Interviewer: A lone arginine sits among the glutamates and aspartates of a mostly helical site on bacterial 4a-hydroxytetrahydrobiopterin dehydratase, our target.

The target sequence is: MIMSAEEIQNELKNLPNWDNNEDRAIVREYKFSNYLDGIEFVKEVAAHAENVQHHPKITIDHTQVTISFTTVDQGGVTEKDFNAAKEVERLAEDVQ

The starting antibody Fv is: VH: QITLKESGPTLVKPTQTLTLTCTVSGFLVSERRVHWIRQPPGKALEWLGVIKRYDNKDYNAAFMSRLTITKDNSKNQVVLTMNNMDPVDTATYYCARLRKIQSKLTYWGQGTLVTVSS VL: DIQMTQSPSSLSASVGDRVTITCKASQDINEKLAWYQQKPGKAPKLLIYDASSRYTGVPDRFSGSGYGTDFTFTISSLQPEDIATYFCQQNYIKPWTFGQGTKLEIK

Backbone model:
Amino acid sequence: MIMSAEEIQNELKNLPNWDNNEDRAIVREYKFSNYLDGIEFVKEVAAHAENVQHHPKITIDHTQVTISFTTVDQGGVTEKDFNAAKEVERLAEDVQ
Amino acid sequence: QITLKESGPTLVKPTQTLTLTCTVSGFLVSERRVHWIRQPPGKALEWLGVIKRYDNKDYNAAFMSRLTITKDNSKNQVVLTMNNMDPVDTATYYCARLRKIQSKLTYWGQGTLVTVSS
Amino acid sequence: DIQMTQSPSSLSASVGDRVTITCKASQDINEKLAWYQQKPGKAPKLLIYDASSRYTGVPDRFSGSGYGTDFTFTISSLQPEDIATYFCQQNYIKPWTFGQGTKLEIK
């Protein structure tokens, strides 16, 4: 279910490096020591996204990768977005 | 607590296939990556490869023609298979949980010596 | 592949001595250099990561420095339990590669 602004802010306490994008998405920028580590990270995120059928917007700018989650068919942020963000955090520990 | 333990034969004849098993406790191999590294006696460690989530793999190009890394999620095990063993492949073989963010989460198995000789 | 070259290959020193080991990368690896300790028959133990950060539980006498291609590992006051082989590792790009090691002995 779509989360309220208060619910989003409460869940973000568990993801201190993620930001609220106007209650419509949650977003984080990851920085990597080299370009190919960023690409490996994107491949890991993509494999998970395909497995759970919930895909982020991914932006690659050299060694910076931005991951943004929203639940498009509900028009807002849901628990799916936070669950996906938590797994992206775990994947980053192996690559970043 | 995280532990990794290598098991398998200690003696292999040239041309035979080596199979080593890494038994993991403290995390799920279905969710987290495991590395294989070896160390020939008196020589530098050599990174062999990694098996990642969803069975994605990276191999060291020097070994990839004869190296396969697989896993058995039901037993929480990672398996290394290396074909066409040669005496130069004599080494201690380690499985390890390694991460680029190394502050908390570097774990090595105790290692197993594999000797390749006639 | 990035080659890691250590100096010296072996070293003998007395308890209390300052020990310095160097590692040179064949190309720029930024700060992505680790130092390990390995005792006979044991798995390597991580001491230093990102060139200068001490791993959890590592005594203050172990330190590292460097950036780019030239890296230094120092034991400020050698202790009897520091007998081991020490080696560097780059984790900048795969394949990750290791120095050949420096065998440290106590006189």

Designer: All structures and binding effects here are computed predictions, not measurements. Numbering runs sequentially along each chain.

Interviewer: Tell me what heavy-chain R99N with light-chain K32R does to affinity.

Designer: Lowers it, by prediction. Heavy-chain R99 in CDR-H3 forms a salt bridge with target E93, while light-chain K32 only grazes the target. Losing that bridge may matter, but the variant cannot be placed reliably.

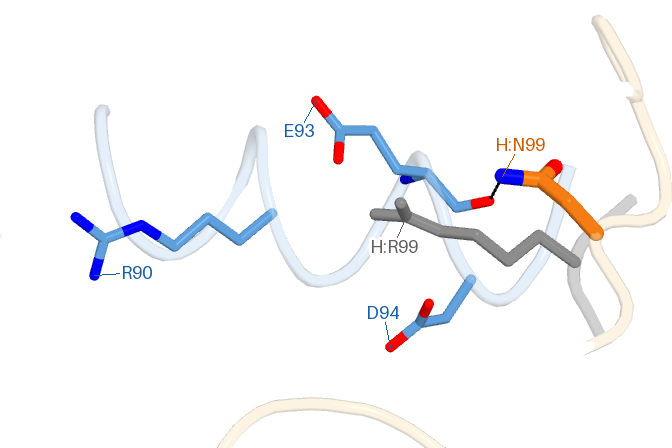
Heavy-chain R99N near target R90, E93 and D94, with the old side chain gray, the new orange and target residues blue. In every panel, a dashed line is a polar contact in that particular model; the text counts only contacts that most of the models share.

Interviewer: Is the heavy-chain R33K variant a poorer binder than the incumbent?

Designer: Yes, far poorer in the model, with no dependable pose. This CDR-H1 arginine bridges target E40, E44 and D94. Lysine keeps the charge, but its single amine probably cannot span that cluster.

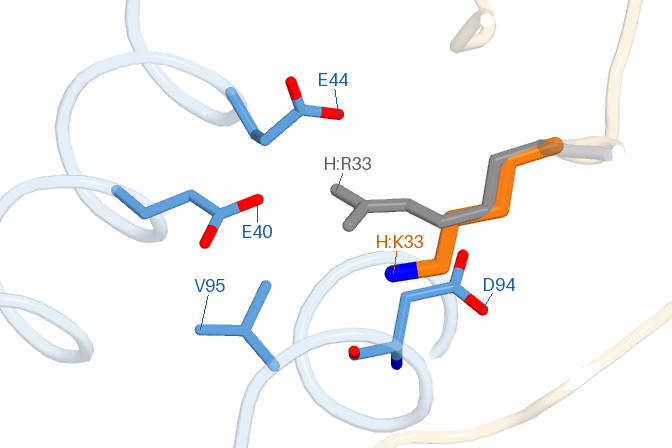
Heavy-chain R33K, laid onto the earlier pose, near target E40, E44 and D94.

Interviewer: Does heavy-chain R33Y with I101K bring stronger binding?

Designer: Yes, stronger binding is predicted, and both mutations carry forward. Tyrosine trades the salt bridges for a hydrogen bond to target E44 and packing against E44, D94 and V95. Heavy-chain K101 only brushes target Q96, where isoleucine rests against E93 and Q96. The ring's broad surface may help, though neither mutation is isolated.

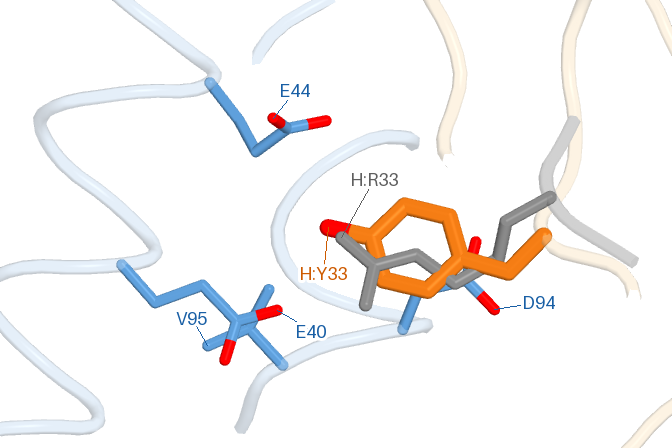
Heavy-chain R33Y near target E40, E44, D94 and V95.

Interviewer: Give a verdict on heavy-chain N56D with light-chain K32R: tighter, looser or the same?

Designer: About the same, as computed, so neither stays. Aspartate gains a salt bridge to target K43 but replaces a hydrogen bond to E44 with like-charge proximity. The arginine hydrogen-bonds to target S33 and the Q96 backbone. Gains and costs may cancel.

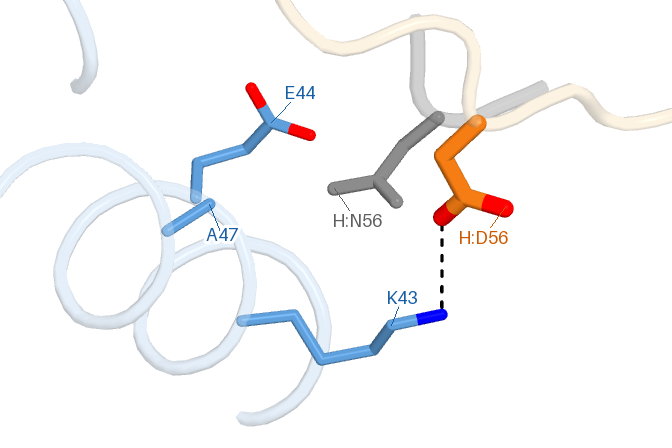
Heavy-chain N56D near target K43, E44 and A47.

Interviewer: What does heavy-chain K100H with K101L do to affinity?

Designer: Lowers predicted affinity sharply, leaving no trustworthy pose. Heavy-chain K100 pairs with target D37 and lies against V95 and Q96. Removing two positive charges plausibly weakens attraction to this acidic surface.

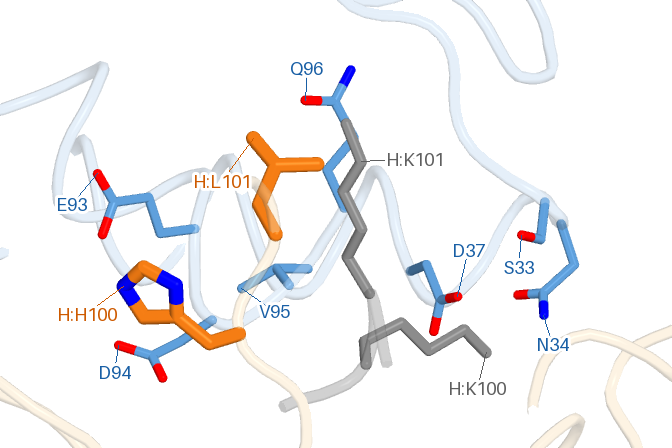
Heavy-chain K100H and K101L, laid onto the earlier pose, near target D37, V95 and Q96.

Interviewer: Is heavy-chain R32D with K52N a poorer binder?

Designer: Yes, it is modelled as poorer. Heavy-chain position 32 loses its bridge to target E93 and its hydrogen bond to the R90 backbone. In CDR-H2, asparagine hydrogen-bonds to target E44 but gives up the E40 bridge. New contacts elsewhere apparently fail to compensate.

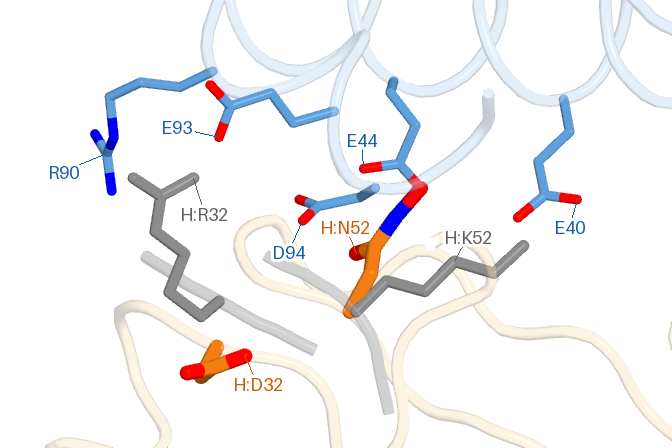
Heavy-chain R32D and K52N near target E40, E44, R90 and E93.

Interviewer: Does heavy-chain K101T with light-chain K94H strengthen binding?

Designer: No, predicted binding weakens greatly, and the pose is uncertain. Light-chain K94 in CDR-L3 bridges target E40, which mostly neutral histidine would do poorly. Losing the heavy-chain charge may also contribute.

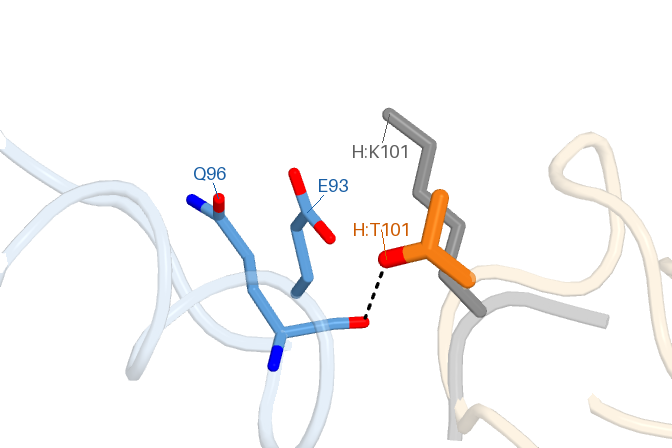
Heavy-chain K101T near target E93 and Q96.

Interviewer: Your verdict on heavy-chain K100T with K101E?

Designer: Far looser, by prediction, with no reliable placement. The lysine that pairs with target D37 goes, and CDR-H3 gains a negative charge that the acidic site probably repels.

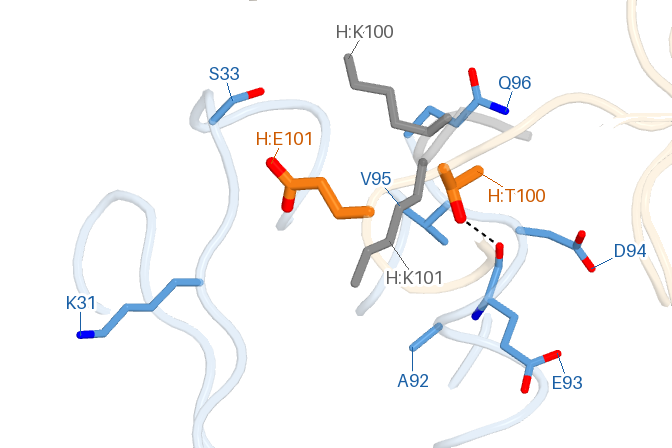
Heavy-chain K100T and K101E near target E93, D94, V95 and Q96.

Interviewer: Tell me what heavy-chain R32G with Y54R does to affinity.

Designer: Leaves it about unchanged in the model, so the incumbent stays. Glycine drops the bridge to target E93. Tyrosine touches target A47, H48 and N51, whereas arginine keeps only A47. New contacts from heavy-chain Y33 to target E40 may offset the losses.

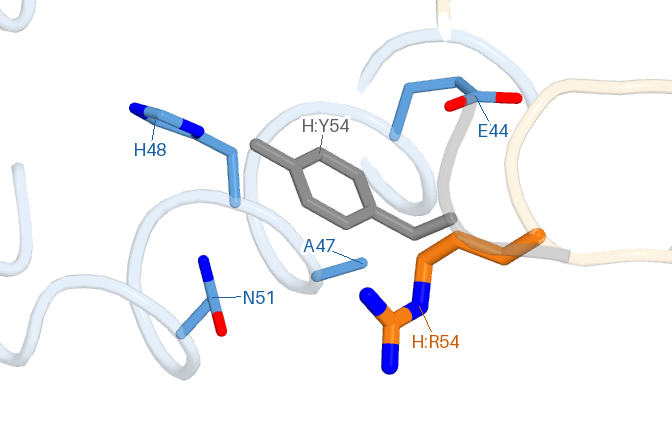
Heavy-chain Y54R near target A47, H48 and N51.

Interviewer: Is heavy-chain D58K with R99H a poorer binder?

Designer: Yes, it is predicted to be much poorer, without a credible pose. Heavy-chain D58 sits near like-charged target E40, and heavy-chain R99 now only skims target E93 and D94, so these contacts don't explain the drop.

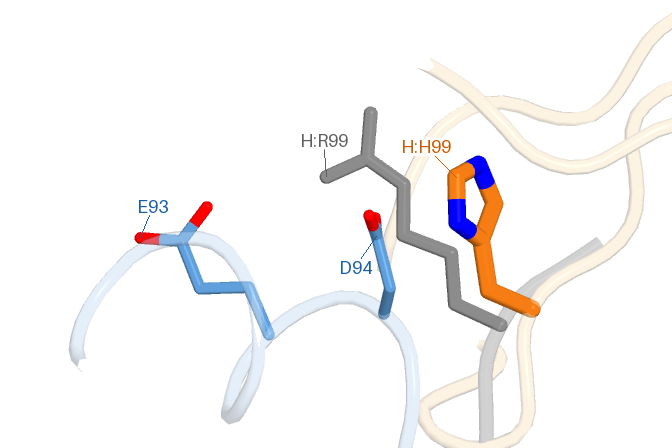
Heavy-chain R99H near target E93 and D94.

Interviewer: Does light-chain N30V bring stronger binding?

Designer: No, computed binding roughly matches the incumbent, which stays. This CDR-L1 asparagine hardly reaches target S33 and valine makes no lasting contact, suggesting a peripheral position.

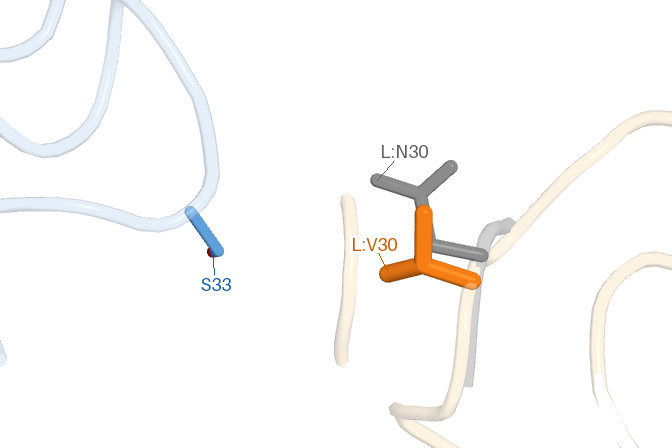
Light-chain N30V near target S33.

Interviewer: Heavy-chain R53K with D58K: tighter, looser or the same?

Designer: Looser, as modelled. Heavy-chain K53 keeps the bridge to target E87 but loses packing against L91, while heavy-chain K58 finds no steady partner. The bridge from heavy-chain R32 to target E93 also goes, and either loss could contribute.

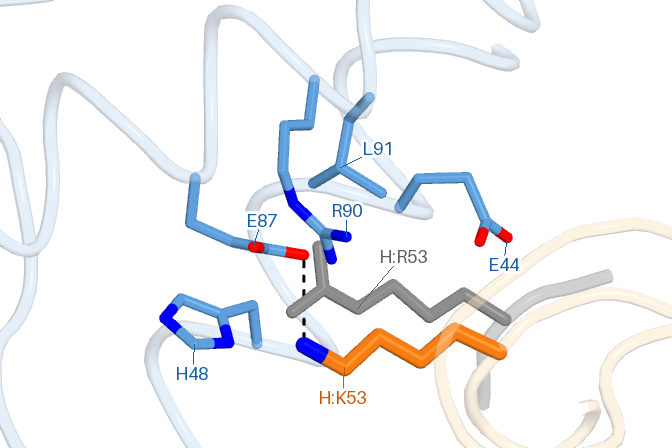
Heavy-chain R53K near target E87, R90 and L91.

Interviewer: What does heavy-chain Y54W do to affinity?

Designer: Lowers it, by prediction. Tryptophan still covers target A47, H48 and N51 but loses tyrosine's hydrogen bond to H48. That may matter, although the earlier arginine variant loses it too and holds level, so ring bulk could also count.

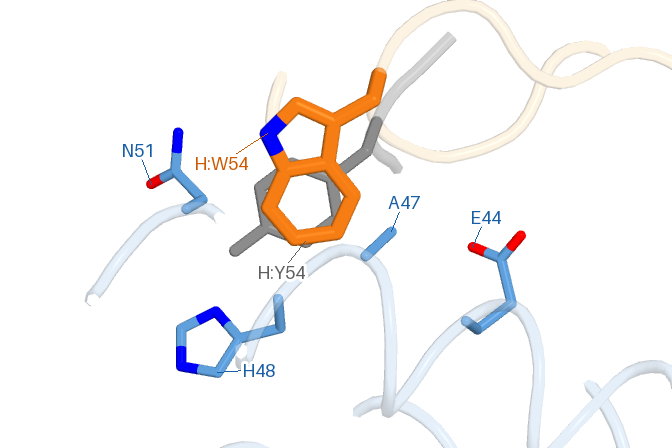
Heavy-chain Y54W near target A47, H48 and N51.

Interviewer: Is heavy-chain Y33F with K100W a poorer binder?

Designer: No, it is computed as roughly equivalent, and the incumbent stays. Phenylalanine keeps the packing against target E44, D94 and V95 without the hydrogen bond, suggesting the ring matters most. Tryptophan loses the bridge to target D37, perhaps offset by new contacts from heavy-chain R32 and R99.

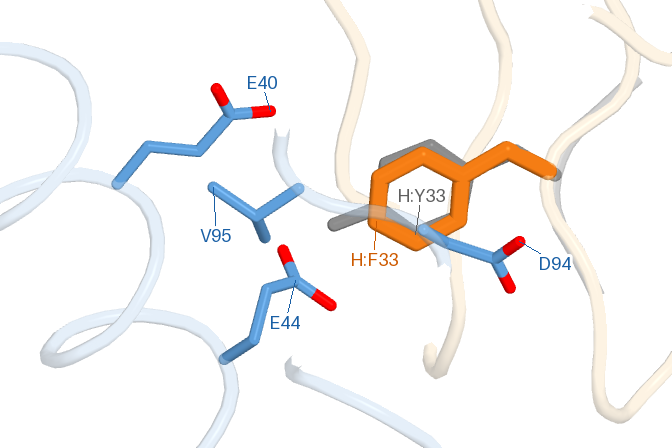
Heavy-chain Y33F near target E44, D94 and V95.

Interviewer: Does heavy-chain R53E bring stronger binding?

Designer: Yes, stronger binding is predicted, making this the incumbent. The old arginine bridges target E87 but sits near positive R90. Glutamate pairs with R90, keeps the L91 packing and adds a backbone hydrogen bond to target E44. Relieving repulsion from R90 may outweigh the new proximity to acidic E44 and E87.

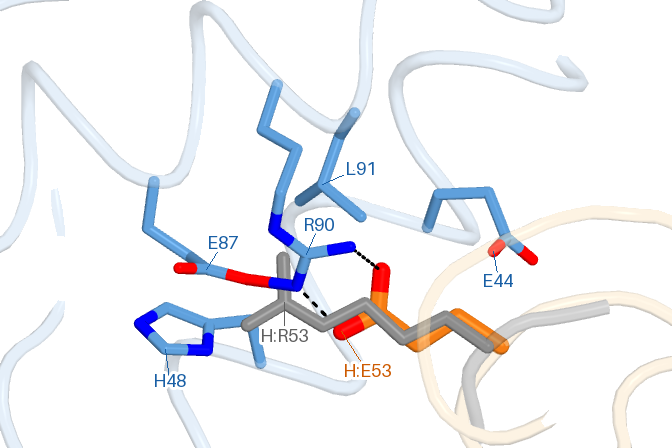
Heavy-chain R53E near target E44, E87, R90 and L91.

Interviewer: Give a verdict on heavy-chain E53L with Y54R.

Designer: Looser, in the model. Leucine rests against target E44, giving up R90 and L91, while arginine holds A47 but abandons H48 and N51. Heavy-chain K52 and N56 also lose contacts, suggesting that CDR-H2 sits less well.

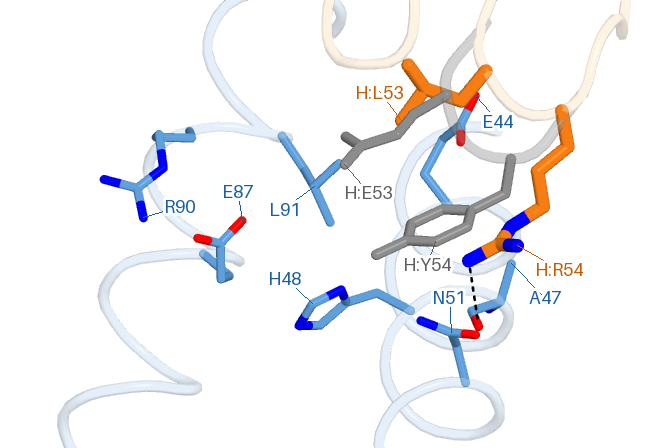
Heavy-chain E53L and Y54R near target E44, A47, H48 and L91.

Interviewer: Tell me what heavy-chain R32K does to affinity.

Designer: Leaves predicted affinity about unchanged, so arginine stays. Lysine loses the packing against target R90 but preserves the E93 bridge, so either positive side chain seems adequate.

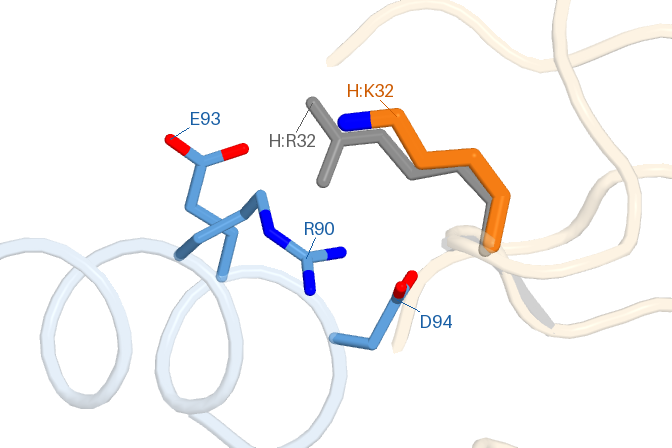
Heavy-chain R32K near target R90, E93 and D94.

Interviewer: Is heavy-chain E53P with light-chain Y92F a poorer binder?

Designer: No, it is predicted to be far better, and both mutations carry forward. Proline keeps the packing against target L91, shedding the R90 bridge and the like charge near E44 and E87. Heavy-chain Y54 gains a hydrogen bond to target E87 and contact with L91. Light-chain F92 retains tyrosine's contacts with target N34. A neutral, rigid proline may seat the loop better, but this round cannot divide the credit.

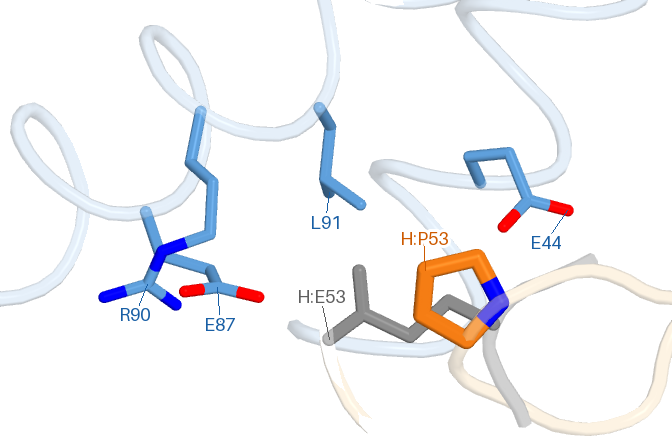
Heavy-chain E53P near target E44, E87, R90 and L91.

Interviewer: Which design comes out best overall?

Designer: That one, predicted to bind far better than the start, with a confidently modelled interface. It carries heavy-chain R33Y, R53P and I101K, plus light-chain Y92F.

Its sequence is: VH: QITLKESGPTLVKPTQTLTLTCTVSGFLVSERYVHWIRQPPGKALEWLGVIKPYDNKDYNAAFMSRLTITKDNSKNQVVLTMNNMDPVDTATYYCARLRKKQSKLTYWGQGTLVTVSS VL: DIQMTQSPSSLSASVGDRVTITCKASQDINEKLAWYQQKPGKAPKLLIYDASSRYTGVPDRFSGSGYGTDFTFTISSLQPEDIATYFCQQNFIKPWTFGQGTKLEIK

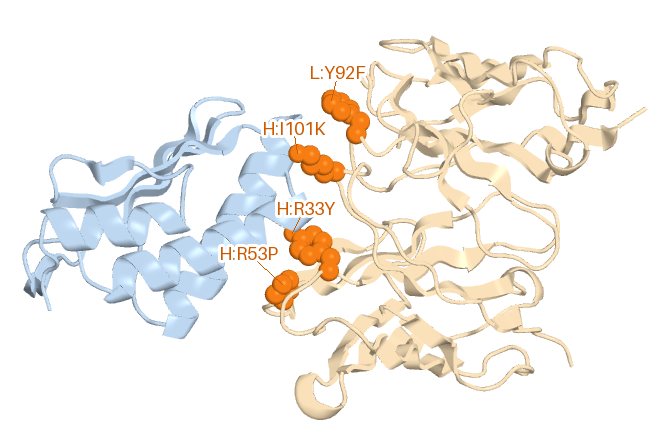
The final complex, with the target pale blue, the binder pale orange and side chains that differ from the start as orange spheres.

Interviewer: What does this target want from a binder?

Designer: The predictions favor positive side chains facing its acids: heavy-chain K52 and light-chain K94 at target E40, and heavy-chain R32, R97 and R99 around target E93 and D94. Heavy-chain K100 bridges target D37, though that pairing appears replaceable. They also favor an aromatic ring at heavy-chain 33, tyrosine at heavy-chain 54 against target H48, and proline at heavy-chain 53 against target L91, seen only alongside light-chain F92.

They disfavor lysine at heavy-chain 33, tryptophan at heavy-chain 54 and positive charge at heavy-chain 53, beside target R90. Stripping charge from CDR-H3 looks risky too: every variant replacing heavy-chain R99 or K101 fares worse, although each carries a second mutation.